Researcher: The target is a DUF4242 domain-containing protein from Actinomycetes, or possibly one domain of it. The binder is a nanobody, numbered sequentially along its chain.

Target: MPRFMDFHDHLQLPPEAIADIGAGARDGATDAYGVRQVELYHNPEGKVWCVLEAPDEDAVRKHHAALDVPCGHVHRVESLM

Starting nanobody: QVQLQESGGGLVQAGGSLRLSCAASGRTFSLYAVGWFRQAPGKEREFVATVNRSGSTTVYADFVKGRFTLSRDNAKNMVYLQMNSLKPEDTAVYYCGASRLFYLYENAERYAYWGQGTQVTVSS

Folding the sequences together gives this model.
């Protein structure tokens, strides 16, 4: 399944949301658009990086729309390791 | 931490309409995604529709084919399923399920809280 990365310049996630996203990632859960959370990174400035697996970029954009989160550039990525 | 109660079920003739309601007790209902599922006797609980926390996005099962509309009113802690053009095969107990999930899921196991269900019977 294709892998995508995207970036949120400022995104605040409540602890219960982080716990739920983490549980879904560990279980390999996919949402209604076929999107699976692979990795979720943040820093002290409130920046967030998502690594997702999805059938295509449109699925990633629908996934973000369902969160009411702006969806900027979405980059298809592949692991070099 | 949320209690759900469905209402609006009943007996209706094929081609008719019903509006199901899911009422929540609790001040944090707006933090929950809400889904409707149905279960006919001897069958597994089947996905019907789900709506995100804000009400901005809905996903419907393929069999809905535009016949049902899901909406929510967070000010009233209500979710509504408008069911039009009902068919006998829509006969089932309808359940609303909720979870603090930010993502939308069709899988019932992702929903933590459930109502008691409301019977919908569609006669030919």
């Amino acid at each position: 399944m294709p892998r995508f990365m995207d970036f949120h310049d400022h995104l605040q996630l409540p602890p219960e949301a982080i716990a739920d996203i983490g549980a879904g990632a560990r279980d390999g859960a996919t949402d209604a658009y076929g999107v699976r959370q692979v990795e979720l990174y943040h820093n002290p400035e409130g920046k967030v990086w998502c690594v997702l697996e999805a059938p295509d970029e449109d699925a990633v954009r629908k996934h973000h729309a369902a969160l009411d989160v702006p969806c900027g550039h979405v980059h298809r990525v592949e692991s070099l390791m | 931490q949320v209690q759900l109660q469905e209402s609006g079920g009943g007996l209706v003739q094929a081609g008719g309409s019903l509006r199901l309601s899911c009422a929540a007790s609790g001040r944090t209902f707006s933090l929950y995604a809400v889904g409707w599922f149905r279960q006919a006797p001897g069958k597994e609980r089947e996905f019907v529709a789900t709506v995100n926390r804000s009400g901005s996005t809905t996903v419907y099962a393929d069999f809905v084919k535009g016949r049902f509309t899901l909406s929510r009113d967070n000010a009233k802690n209500m979710v509504y399923l408008q069911m039009n053009s009902l068919k006998p095969e829509d006969t089932a107990v309808y359940y609303c399920g909720a979870s603090r999930l930010f993502y939308l899921y069709e899988n019932a196991e992702r929903y933590a809280y459930w109502g008691q269900g409301t019977q919908v019977t569609v006669s030919s």

Where is the site?

Modeller: It spans the target's helical stretches E16 to D27 and H63 to L67, plus loop residues including A29 to Y33 and D68. The nanobody's CDR2 loop meets the area around A66 and D68, while CDR3 covers most of the rest. Every structure and binding effect here is computed, not measured.

Researcher: I'll give mutations in the nanobody, each mutant built on and compared with the incumbent, the best design so far. Is S54Y with L104G an upgrade?

Modeller: No, a predicted downgrade. In CDR2, S54 hydrogen-bonds to the target's D68. In CDR3, L104 rests on the target's A66 and pairs backbones with A32. The mutant has no reliable pose, so either a crowded tyrosine or the missing leucine side chain could be responsible.

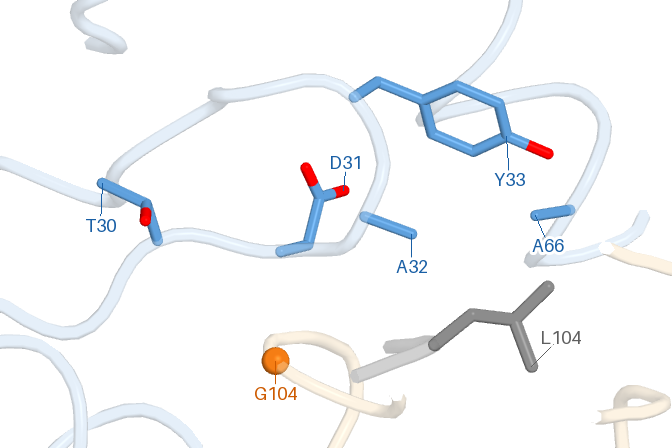
L104G overlaid on the incumbent's pose near A32, Y33 and A66, with the old side chain gray, the new orange and target residues blue. The close-ups each come from a single predicted structure, whose polar contacts are dashed; a bond that most other predictions lack is treated as absent in the text.

Researcher: Should N52F with T57Y keep, gain or lose binding?

Modeller: It is likely to lose binding. Both CDR2 residues meet the target's A66, N52 through a hydrogen bond to its backbone and T57 through packing. The mutant's placement is uncertain, but phenylalanine cannot make that bond, and the rings may be too bulky.

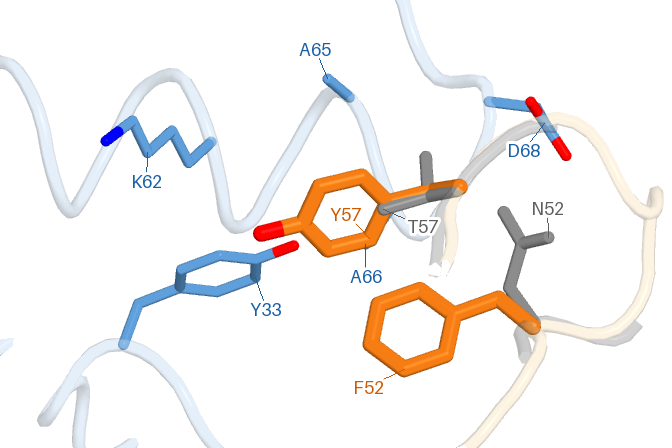
N52F and T57Y overlaid on the incumbent's pose near target Y33, A66 and D68.

Researcher: Is L101D with Y105L worth pursuing?

Modeller: No, it is predicted to bind worse. In CDR3, L101 lies against the target's D20, and Y105 against T30 and D31. No dependable pose emerges. Aspartate may repel D20, or leucine may cover the loop less well than tyrosine.

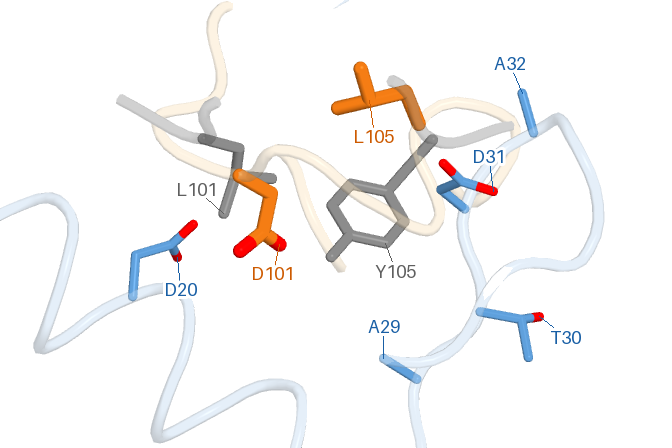
L101D and Y105L overlaid on the incumbent's pose near target D20, T30 and D31.

Researcher: Does the nanobody bind better with R53M and S54T?

Modeller: No, worse in the prediction. R53, in CDR2, has no stable target contact, while S54 bonds to the target's D68. Threonine keeps a hydroxyl but adds a branch, and methionine removes a positive charge near an acidic surface. With the pose unresolved, either could matter.

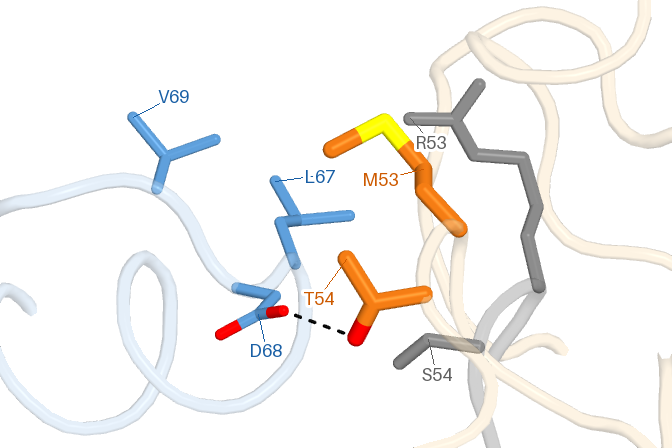
R53M and S54T with target L67, D68 and V69.

Researcher: Is T57W with Y105N an upgrade?

Modeller: No, a computed downgrade. A large ring replaces the threonine touching the target's A66, and a short amide replaces the ring over T30 and D31. The mutant cannot be placed reliably, so crowding and lost coverage are both just possibilities.

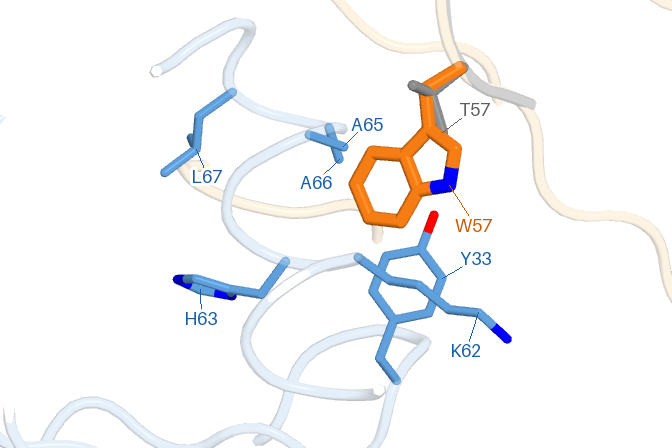
T57W overlaid on the incumbent's pose near target Y33, A65 and A66.

Researcher: What is expected of T57I alone?

Modeller: It is likely to lose binding. Isoleucine is branched like threonine, but larger and without the hydroxyl. The contact with the target's A66 gives way to an uncertain pose, which suggests little room at this position.

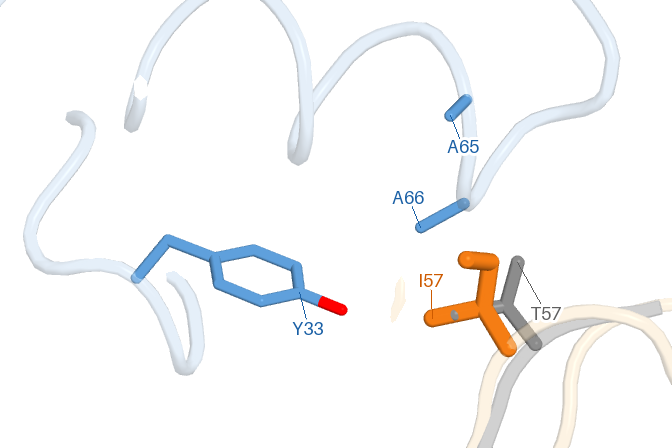
T57I with target Y33, A65 and A66.

Researcher: Is S54N worth pursuing?

Modeller: No, its predicted binding is weaker. Asparagine can donate hydrogen bonds too, yet no trustworthy pose results. Since this mutation stands alone, I infer that serine's short reach suits the bond to the target's D68.

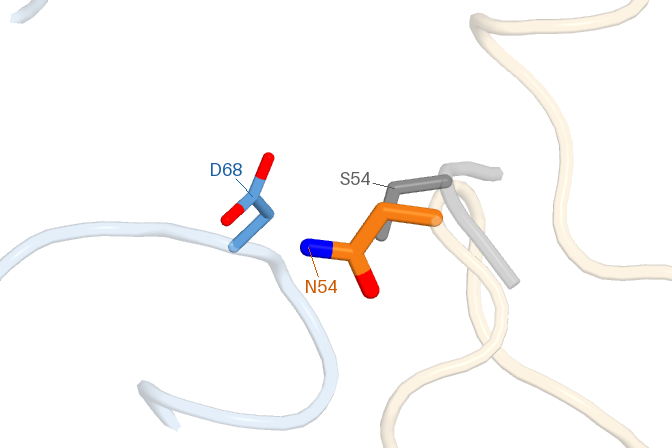
S54N with target D68.

Researcher: Does the nanobody bind better with Y103L and N107D?

Modeller: Yes, it is predicted to, and this becomes the incumbent. In CDR3, Y103 touches the target's I21, H63 and L67 and hydrogen-bonds to Q37. Leucine keeps that packing without the bond, so it may suit this largely hydrophobic patch. Position 107 has no steady contact before or after, and the nanobody's R110 loses its salt bridge to D20. The contacts don't explain the gain or show which mutation earns it.

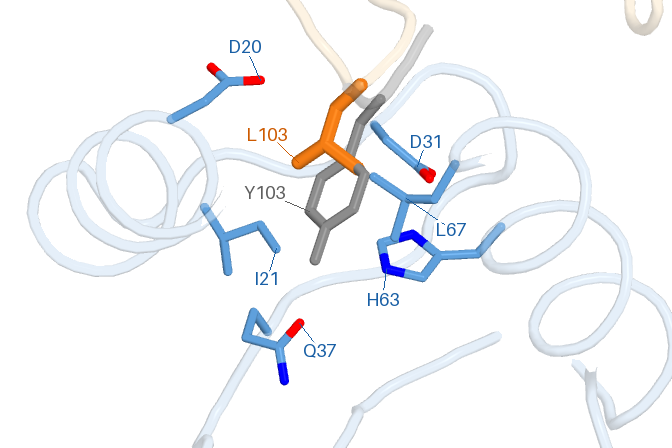
Y103L with target I21, Q37, H63 and L67.

Researcher: Is L103I with L104K an upgrade?

Modeller: No, a large predicted downgrade, with no credible pose. Isoleucine moves the branch nearer the backbone, which may spoil the fit against the target's I21, H63 and L67. Lysine brings a charge where leucine touches the nonpolar A66. Either could be costly.

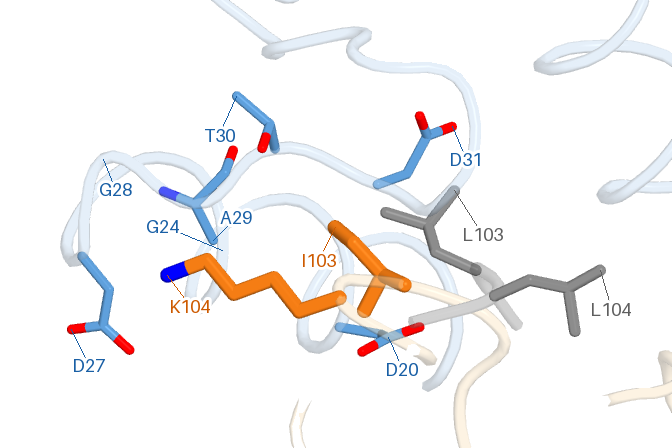
L103I and L104K overlaid on the incumbent's pose near target D20, G24 and A29.

Researcher: Should R100A with L104K keep, gain or lose binding?

Modeller: It is likely to lose a great deal. Alanine cannot make R100's salt bridge from CDR3 to the target's E16, and the pose is again unsettled. L104K appears in both steep losses, which makes it a suspect without isolating it.

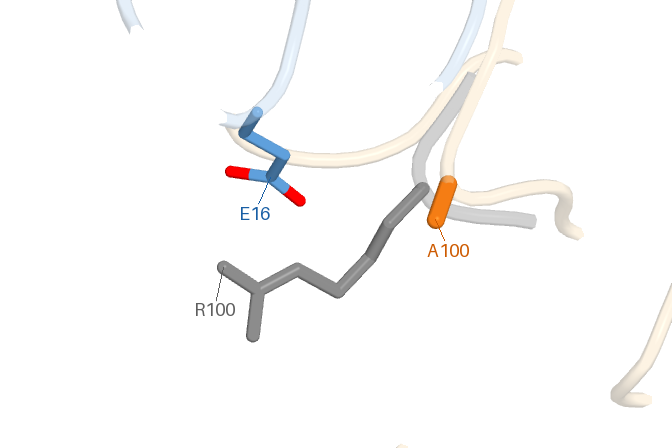
R100A overlaid on the incumbent's pose near target E16.

Researcher: Is T57G worth pursuing?

Modeller: Yes, it is predicted to bind better and is carried forward. Glycine gives up the contact with the target's A66 and only grazes Y33, but the nanobody's T58 backbone now hydrogen-bonds to Y33, and L104 trades A66 for Y33. L103 loses touch with H63, and the R100 salt bridge to E16 goes too. Removing the side chain may let CDR2 settle closer to Y33.

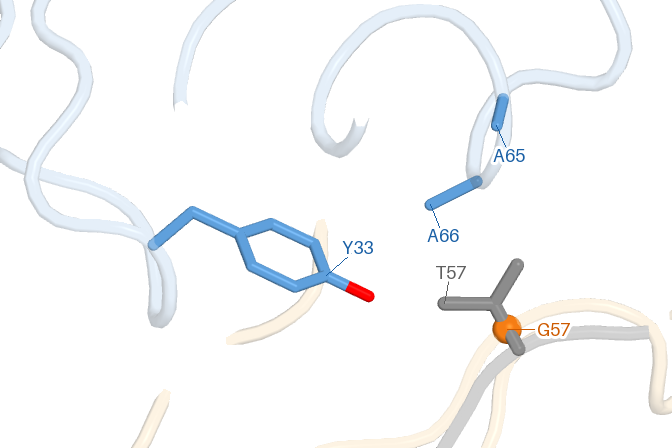
T57G with target Y33, A65 and A66.

Researcher: Does the nanobody bind better with F102M and L104Y?

Modeller: No, far worse in the model. In CDR3, F102 spreads over the target's P14, E16, A17 and D20, with a backbone hydrogen bond to D20, while L104 sits by A32 and Y33. The mutant finds no convincing pose. Methionine lacks the flat ring, and tyrosine may overfill leucine's space.

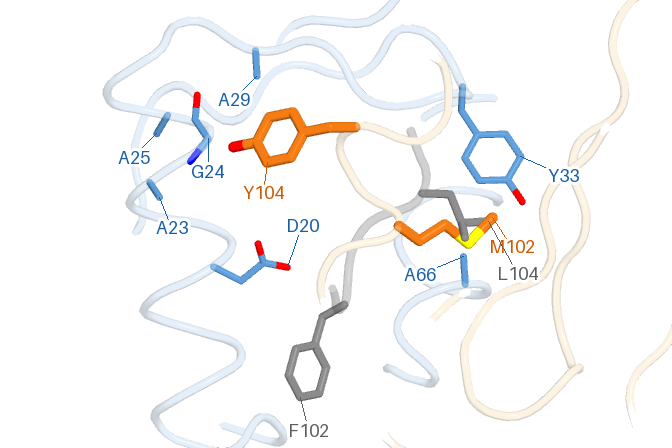
F102M and L104Y overlaid on the incumbent's pose near target D20, Y33 and A66.

Researcher: Is G57A with E106D an upgrade?

Modeller: Yes, a predicted upgrade and the new incumbent. Alanine restores contact with the target's A66, and the shorter D106 in CDR3 still touches A32. L103 regains H63 and L104 regains A66, though T58 loses its bond to Y33. A methyl group may be just enough to fill the gap, but E106D could also contribute.

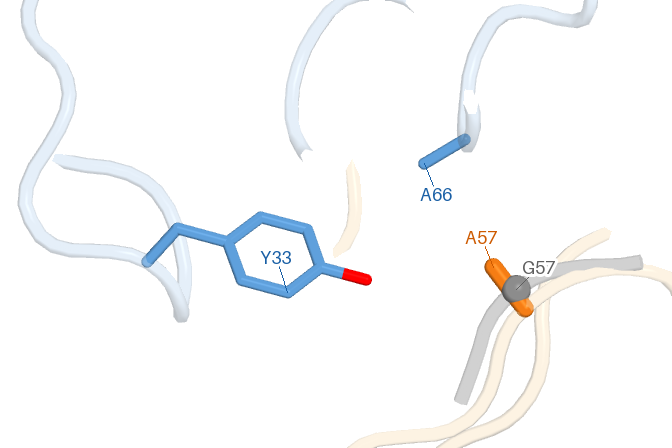
G57A with target Y33 and A66.

Researcher: What is expected of F102L with Y105K?

Modeller: It is likely to lose binding, and the pose shifts. Residue 102 leaves the target's P14, E16, A17 and D20 and only brushes A29, H63 and L67. Residue 105 moves from T30 and D31 to A32. L103 loses I21, H63 and its backbone bond to D20. New contacts, including an R100 salt bridge to D20, evidently don't compensate. The rings may help hold CDR3 in register.

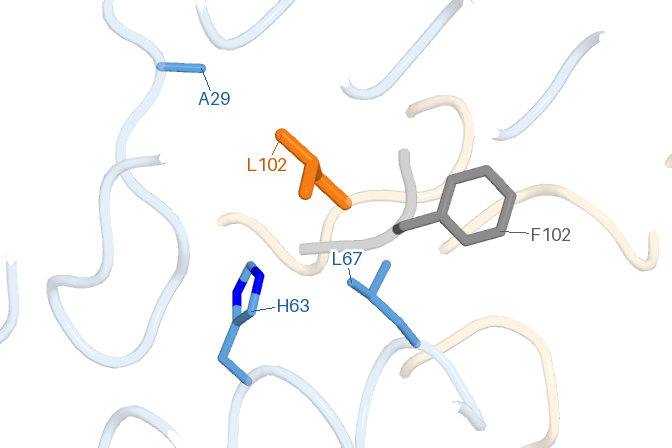
F102L near target A29, H63 and L67, with the old binder overlaid on the new pose.

Researcher: Is N52Y with Y105K worth pursuing?

Modeller: No, it is predicted to bind far worse, with no secure pose. Tyrosine is probably too long to reproduce N52's bond to the target's A66 backbone, and lysine lacks Y105's broad face against T30 and D31. Their effects can't be separated.

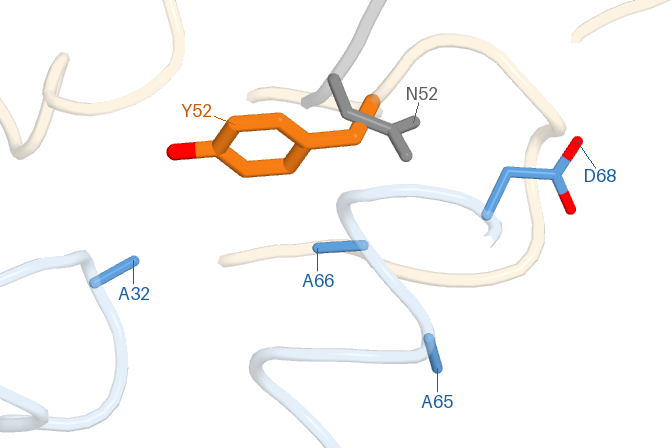
N52Y with target A65, A66 and D68.

Researcher: Does the nanobody bind better with F102H and Y105N?

Modeller: No, the prediction is far worse. Histidine keeps the target's E16 and A17 and hydrogen-bonds to D20, but loses P14. Asparagine merely skims T30 and A32. L103 loses H63 and its backbone bond to D20, and R110 loses a salt bridge it has with D27 in the incumbent. Smaller polar residues seem poor substitutes for this aromatic pair.

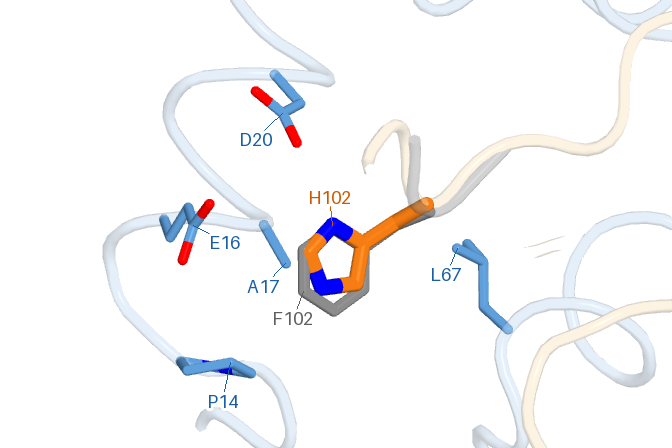
F102H with target P14, E16, A17 and D20.

Researcher: Is A57S with Y105D an upgrade?

Modeller: No, a severe predicted downgrade. Serine adds a hydroxyl beside the target's A66, and aspartate replaces the ring over T30 and D31 with a charge that D31 may repel. The pose is too uncertain to assign blame.

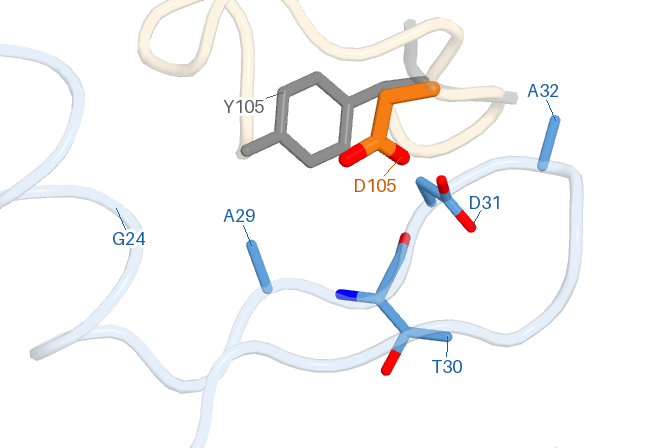
Y105D with target T30, D31 and A32.

Researcher: Should L101T with A112D keep, gain or lose binding?

Modeller: It is likely to gain binding and becomes the incumbent. L101 by now only grazes the target's D20, whereas threonine sits against it. A small polar side chain may suit that acidic neighbour, though no hydrogen bond appears. Position 112, in CDR3, makes no steady contact either way, but an indirect contribution remains possible.

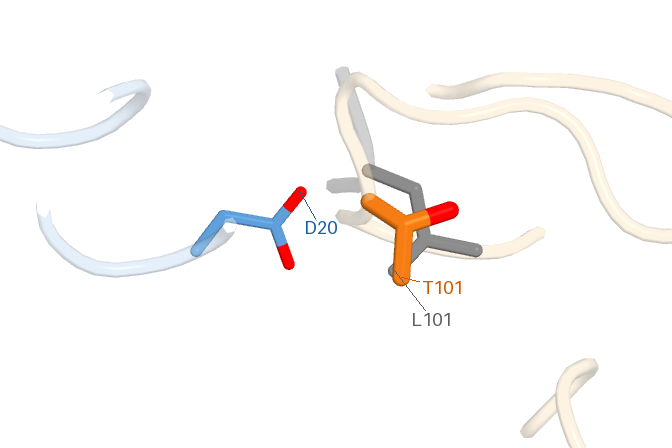
L101T with target D20.

Researcher: Which design is best overall?

Modeller: This incumbent, which carries T57A, L101T, Y103L, E106D, N107D and A112D. It is predicted to bind far better than the start, with a confidently modelled interface.

Its sequence is: QVQLQESGGGLVQAGGSLRLSCAASGRTFSLYAVGWFRQAPGKEREFVATVNRSGSATVYADFVKGRFTLSRDNAKNMVYLQMNSLKPEDTAVYYCGASRTFLLYDDAERYDYWGQGTQVTVSS

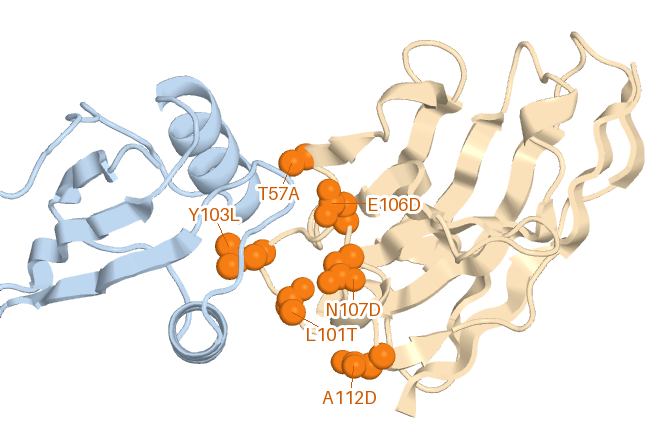
The final complex, with the target pale blue, the nanobody pale orange and side chains that differ from the start as orange spheres.

Researcher: What does this target want from a binder?

Modeller: In CDR2, the predictions favor compact polar residues: N52 for the target's A66 backbone, and S54 and S56 for D68. They favor a tiny side chain at 57 beside A66, with V59 against A32 and Y33.

In CDR3, they favor aromatic F102 over the target's P14 to D20 and Y105 over T30 and D31. Between these, L103 meets H63 and L67, while L104 touches A66 and pairs backbones with A32. Around that core, T101 meets D20, D106 meets A32, and R110 forms a salt bridge with D27.

They disfavor bulk at 57 and lengthening S54. Replacing N52, F102, L104 or Y105 also looks risky, although each is changed only alongside another mutation. Extra polar bonds need not be the goal, since predicted binding improves even as the bond to the target's Q37 and the salt bridge to E16 disappear.